Designing an antibody against an Enterococcus DUF4649 protein

This site on the DUF4649 domain-containing protein from Enterococcus mixes greasy helical surface with charged loops. A binder must cover the former without burying charges that lack a partner. All structures and outcomes here are computed, and none has experimental confirmation.

Target sequence: MMLEIHYSVAGAEEVKKYDKASDFVGAQYKEVPDLQDNYQVTKVLLDGKEIELDDKTIGGLFNYLNK

Starting antibody Fv: VH: EVKLEESGGGLVQPGGSMKLSCAASGFTFSDYYMNWVRQSPEKGLEWVAEIGKSIFPDAIYYAESVKERFTILRDDSKSSVYLQMNSLRAEDTGIYYCSRVNQRRDRNSQPIMDVWGAGTTVTVSS VL: DIQMTQSPTSLSASVGETVTITCRTSENLGKWLTWYQQKQGKSPQVLVYNANKLEDGVPSRFSGSGSGTQYSLKINSLQPEDFGTYYCQHYEIGSATFGGGTKLEIK

Binder residues are marked HC (heavy chain) or LC (light chain) and numbered sequentially along each chain; unmarked residues are the target's. Each mutant is made from and compared with the baseline, the best design so far.

Problem: How does HC F56H + HC Q103V + LC K31R alter the interaction?

Solution: The predicted interaction is enhanced, making this the baseline. HC His56 keeps the phenylalanine's packing on Ser22 and Val25 but releases Met1, Ala21 and Leu65. Nonpolar HC Val103 settles against the Tyr29 ring, and the LC Arg31 backbone hydrogen-bonds to Glu31. These gains may outweigh the lost packing.

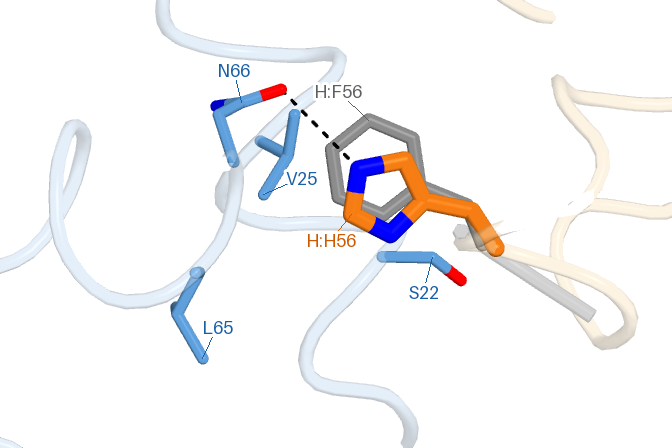
HC F56H near Ser22 and Val25, with the old side chain gray, the new orange and target residues blue. Each close-up shows one of several predicted models, with close polar atoms joined by dashes; a bond that most other predictions lack is treated as absent in the text.

Problem: Does HC H56I + LC W32Y hold the target more firmly?

Solution: No, less firmly in the model. HC Ile56 adds packing on Asn66. LC Tyr32 hydrogen-bonds to the Tyr29 backbone but loses tryptophan's packing there and its backbone bond to Glu31, so the larger ring may fit better.

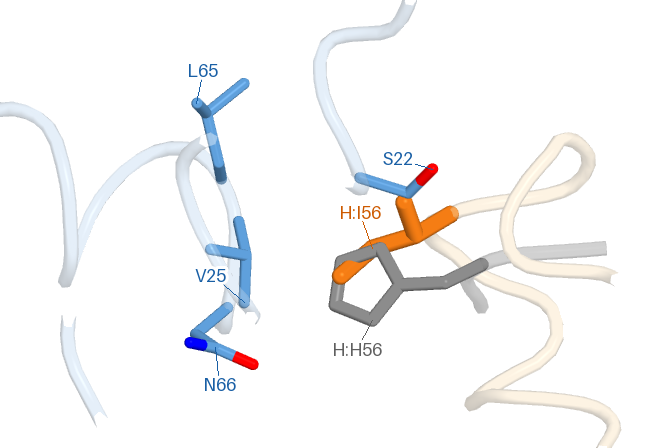
HC H56I near Ser22, Val25 and Asn66.

Problem: Would ordering HC D58E + HC P111A give a better binder?

Solution: No, a far worse one is predicted. The longer HC Glu58 loses aspartate's hydrogen bond to the Met1 backbone. HC Ala111 loses a faint Tyr29 contact, and removing proline may also loosen CDR-H3.

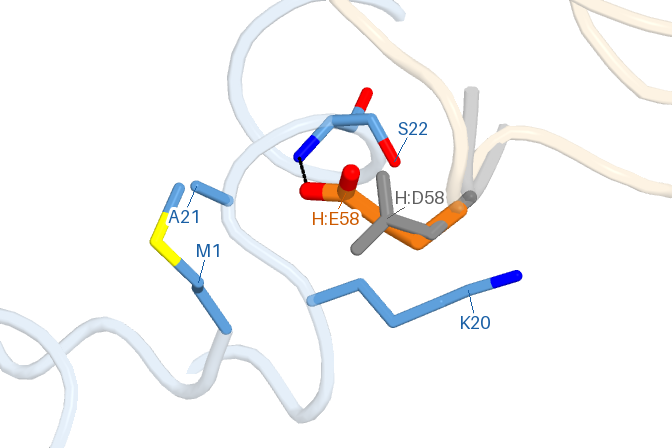
HC D58E near Met1, Lys20 and Ser22.

Problem: What does HC K53T + HC H56Y + HC R104Y do to the interaction?

Solution: The predicted interaction is greatly diminished, with no reliable pose. HC Lys53 and HC Arg104 only graze the target in the baseline. Tyrosine might crowd the HC His56 site, but the cause is unresolved.

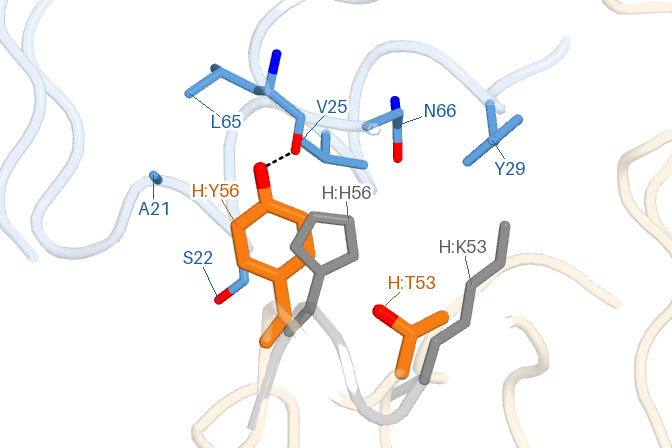
HC H56Y + HC K53T near Val25, Tyr29 and Asn66.

Problem: Is the target bound more firmly with HC I55V + HC R105G + HC R107H?

Solution: No, far less firmly, by prediction. HC Arg107, in CDR-H3, packs on Gln28, Tyr29 and Phe62 and forms a salt bridge with Asp37. Histidine, shorter and mostly neutral, offers Asp37 only a hydrogen bond, a plausible cost. HC Val55 also loosens from Asn66, and HC Gly105 makes no lasting contact.

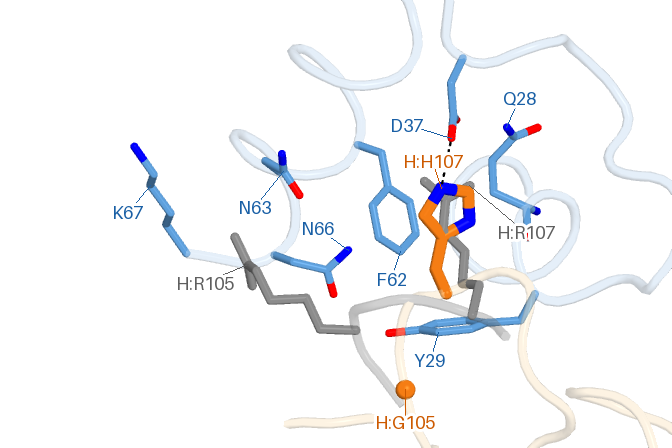
HC R107H + HC R105G near Tyr29, Asp37 and Phe62.

Problem: Would HC I55Q + HC R107Y + LC L29K make a better binder?

Solution: No, the model expects a far worse one and cannot place it convincingly. Tyrosine has no positive charge for Asp37, though the other substitutions may contribute.

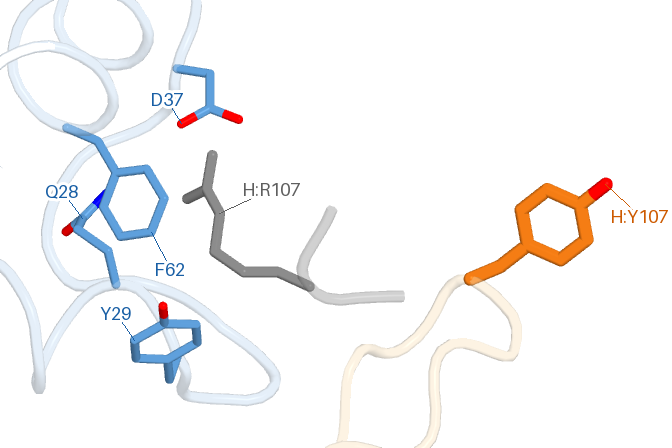
HC R107Y overlaid on the baseline pose near Tyr29 and Asp37.

Problem: How does LC E92D + LC I93V affect the interaction?

Solution: It enhances the predicted interaction and becomes the baseline. In CDR-L3, LC Asp92 packs on Lys30, which glutamate only brushes, while LC Val93 retains Gly26 and Tyr29. Shorter side chains may seat this loop more snugly.

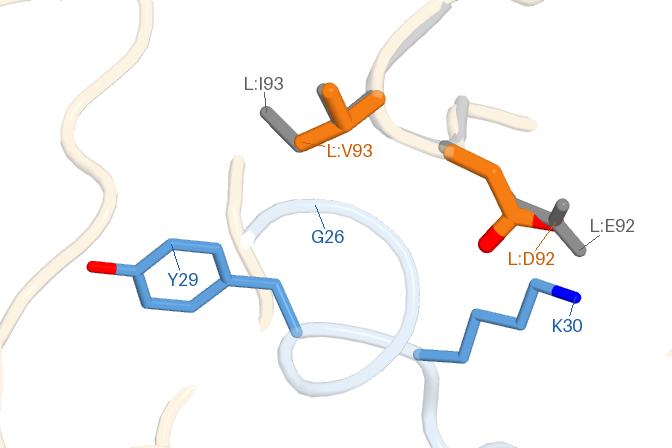
LC I93V + LC E92D near Gly26, Tyr29 and Lys30.

Problem: Does HC I55P + HC D106S + HC M113L tighten the grip?

Solution: No, the predicted grip is far weaker. HC Pro55 packs on Asn66 as isoleucine does, and the other positions lack steady target contact before and after. The contacts leave this loss unexplained.

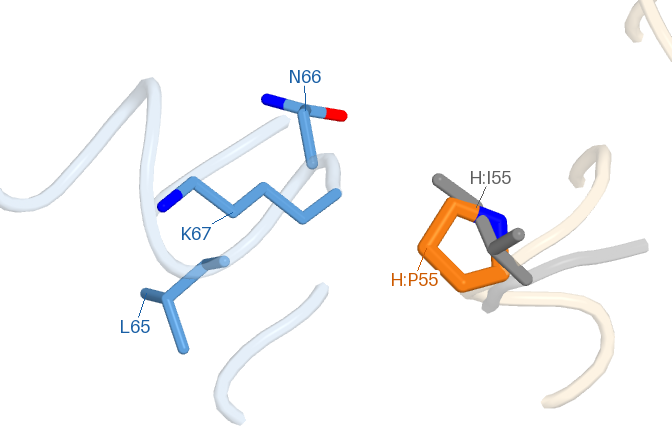
HC I55P near Leu65, Asn66 and Lys67.

Problem: Is HC H56Q + HC R105Y + HC R107A a better binder to order?

Solution: No, it is predicted to be far worse, without a dependable pose. It removes both the arginine paired with Asp37 and the histidine that now hydrogen-bonds to the Leu65 backbone; either loss could matter.

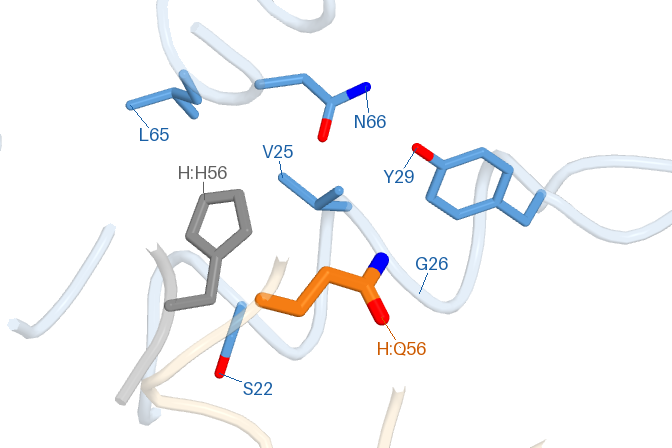
HC H56Q near Ser22, Val25 and Leu65.

Problem: How does the interaction respond to HC D58V + LC D92L?

Solution: It is sharply diminished in the model, and no trustworthy pose emerges. Nonpolar side chains cannot reproduce the hydrogen bonds from HC Asp58 to Met1 and Ser22, or the charge of LC Asp92 beside Lys30. Their separate effects are unknown.

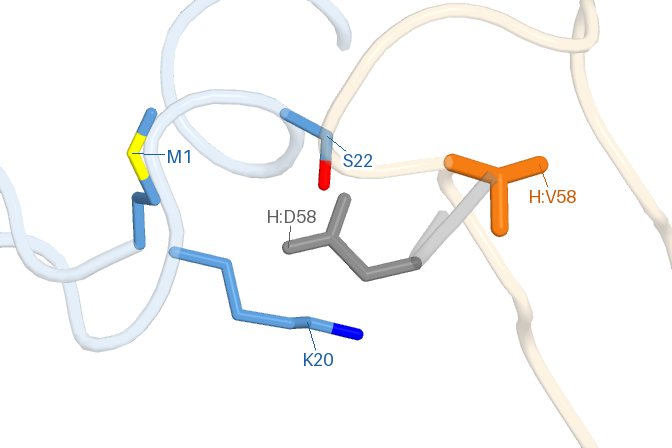
HC D58V overlaid on the baseline pose near Met1, Lys20 and Ser22.

Problem: Does HC R107M + LC L29N bind the target more firmly?

Solution: No, far less firmly in the prediction. HC Met107 is long but uncharged, and loses both the salt bridge and the surrounding packing. LC Asn29 skims Glu31 just as leucine does, so the missing arginine is the likelier cause.

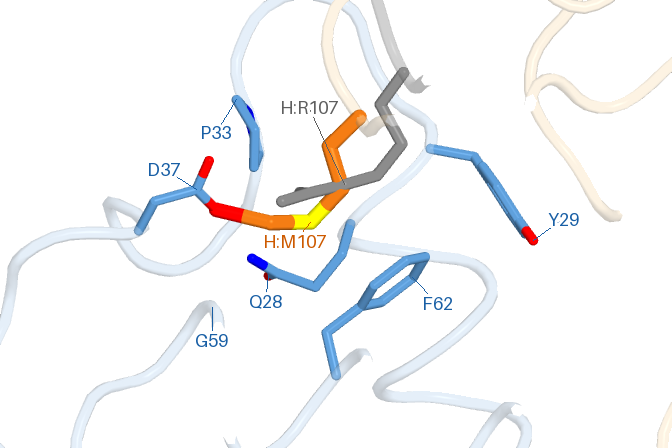
HC R107M near Tyr29, Asp37 and Phe62.

Problem: Would HC I55R + HC R104Q + LC L29V be a better binder?

Solution: No, a worse one is expected. HC Arg55 gains a hydrogen bond to the Asn66 backbone, and the other substituted positions stay peripheral. However, HC Arg107 slips off Tyr29 and Phe62, and LC Trp32 loses its bond to Glu31, perhaps outweighing the gain.

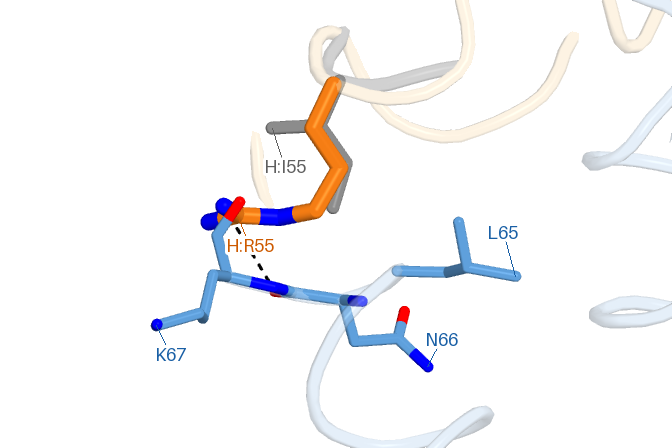
HC I55R near Leu65, Asn66 and Lys67.

Problem: How does HC I55W + HC A59S + HC R107S change the interaction?

Solution: The computed interaction is greatly diminished, with no credible pose. Serine lacks arginine's reach and charge, and tryptophan may be too bulky beside Asn66.

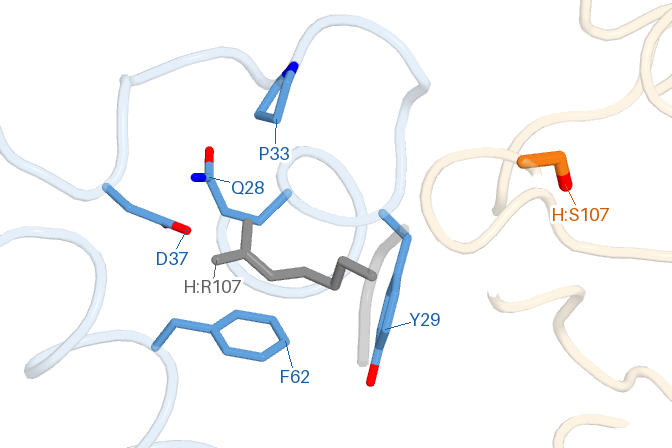
HC R107S overlaid on the baseline pose near Tyr29, Asp37 and Phe62.

Problem: Is the target held more firmly by HC I55F + HC D58G?

Solution: No, far less firmly in the model, and the pose is again uncertain. Glycine removes the hydrogen-bonding side chain near Met1 and Ser22 while phenylalanine adds bulk near Asn66, possibly unsettling CDR-H2.

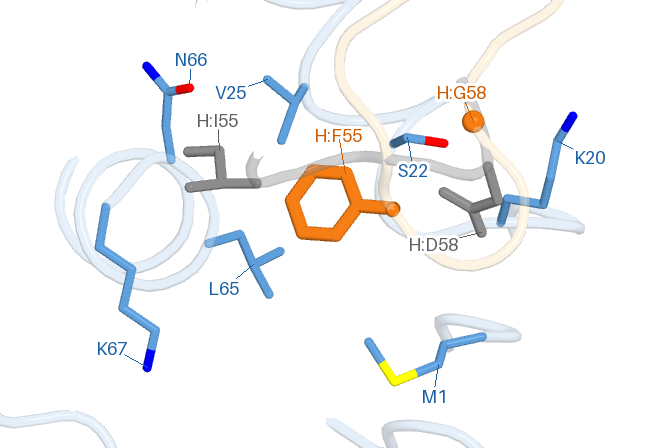
HC D58G + HC I55F near Lys20, Ser22 and Asn66.

Problem: Would ordering HC I55P + LC G30I + LC E55F give a better binder?

Solution: Yes, a better one is predicted, and it becomes the baseline. LC Ile30 supplies packing on Glu31 that glycine cannot, HC Pro55 stays on Asn66, and LC Phe55 makes no steady contact. HC Arg105 takes over the site at Gln28, Tyr29, Asp37 and Phe62, while HC Arg107 moves to Glu31. No substitution earns sole credit, but the earlier loss with HC I55P probably reflects its companions or context.

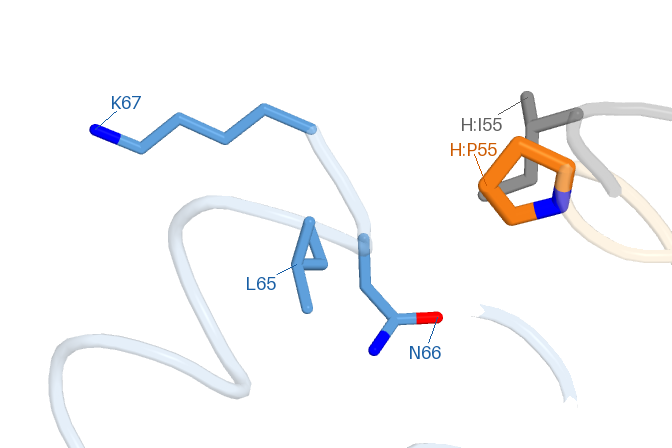
HC I55P near Leu65, Asn66 and Lys67.

Problem: What happens to the interaction with HC V103K + HC R105L + LC W32Y?

Solution: It is greatly diminished in the prediction. HC Lys103 leaves Tyr29, HC Leu105 loses the salt bridge, and LC Tyr32 releases Lys30. HC Arg107 returns to Asp37, so that charge pair alone appears insufficient.

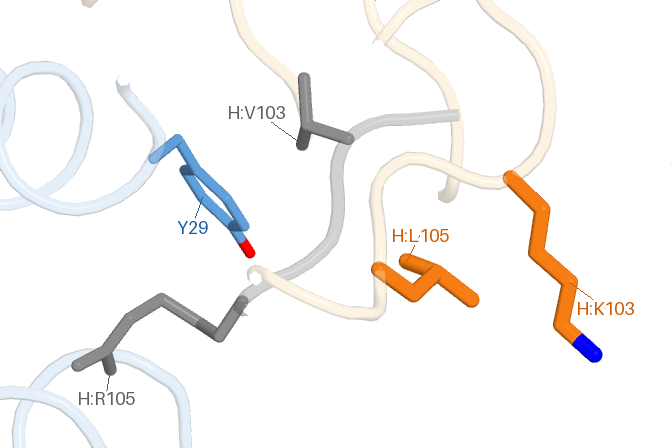
HC R105L + HC V103K near Tyr29.

Problem: Does HC D58V + LC I30L leave the target more firmly bound?

Solution: No, about as firmly by prediction, so the baseline stays. HC Val58 loses the hydrogen bonds to Lys20 and Ser22, while LC Leu30 adds a backbone bond to Glu31. The pose shifts, and HC Pro55 replaces HC His56 on Ser22 and Val25, which may compensate.

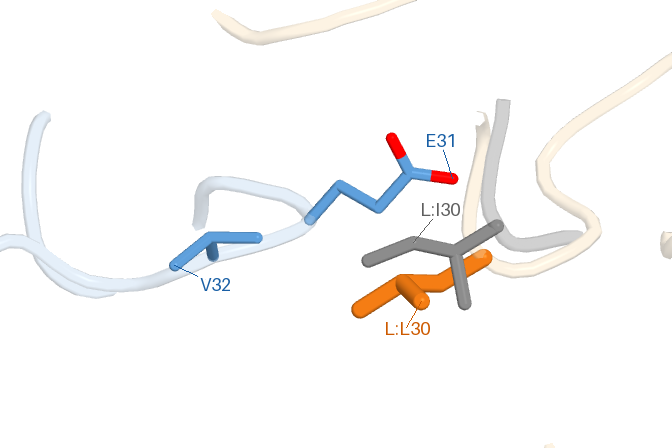
LC I30L near Glu31 and Val32.

The best design carries HC I55P + F56H + Q103V and LC G30I + K31R + E55F + E92D + I93V. It is predicted to bind far better than the start, with a confidently modelled interface.

Final design: VH: EVKLEESGGGLVQPGGSMKLSCAASGFTFSDYYMNWVRQSPEKGLEWVAEIGKSPHPDAIYYAESVKERFTILRDDSKSSVYLQMNSLRAEDTGIYYCSRVNVRRDRNSQPIMDVWGAGTTVTVSS VL: DIQMTQSPTSLSASVGETVTITCRTSENLIRWLTWYQQKQGKSPQVLVYNANKLFDGVPSRFSGSGSGTQYSLKINSLQPEDFGTYYCQHYDVGSATFGGGTKLEIK

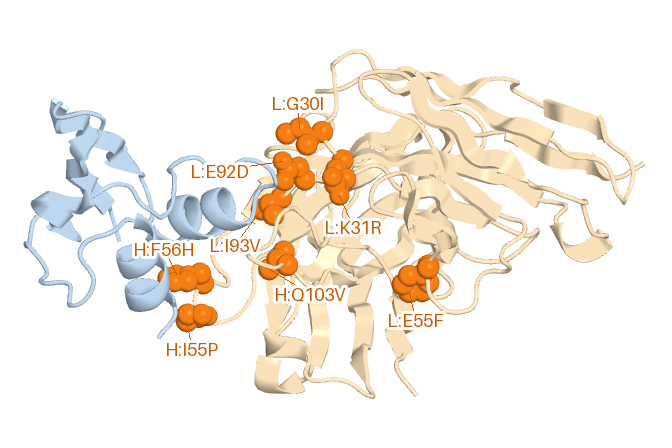
The final complex, with the target pale blue, the binder pale orange and substituted side chains as orange spheres.

The predictions favor a CDR-H3 arginine, here HC Arg105, that lies across Tyr29 and Phe62 and pairs with Asp37. Compact nonpolar side chains, HC Val103 and LC Val93, complete the cover on Tyr29. The Lys30 and Glu31 loop suits packing from LC Trp32 and aliphatic LC Ile30, a backbone bond from LC Arg31, and a short acid at LC Asp92. In CDR-H2, HC Pro55 rests on Asn66 and HC His56 covers Ser22, Val25 and Leu65. HC Asp58 bonds to Lys20 and Ser22, though it appears replaceable in the final context.

The predictions disfavor replacing the arginine that meets Asp37, shrinking LC Trp32 to tyrosine, and putting large side chains in place of HC Pro55. Every mutant combines substitutions, so these preferences are inferred from patterns across the mutants.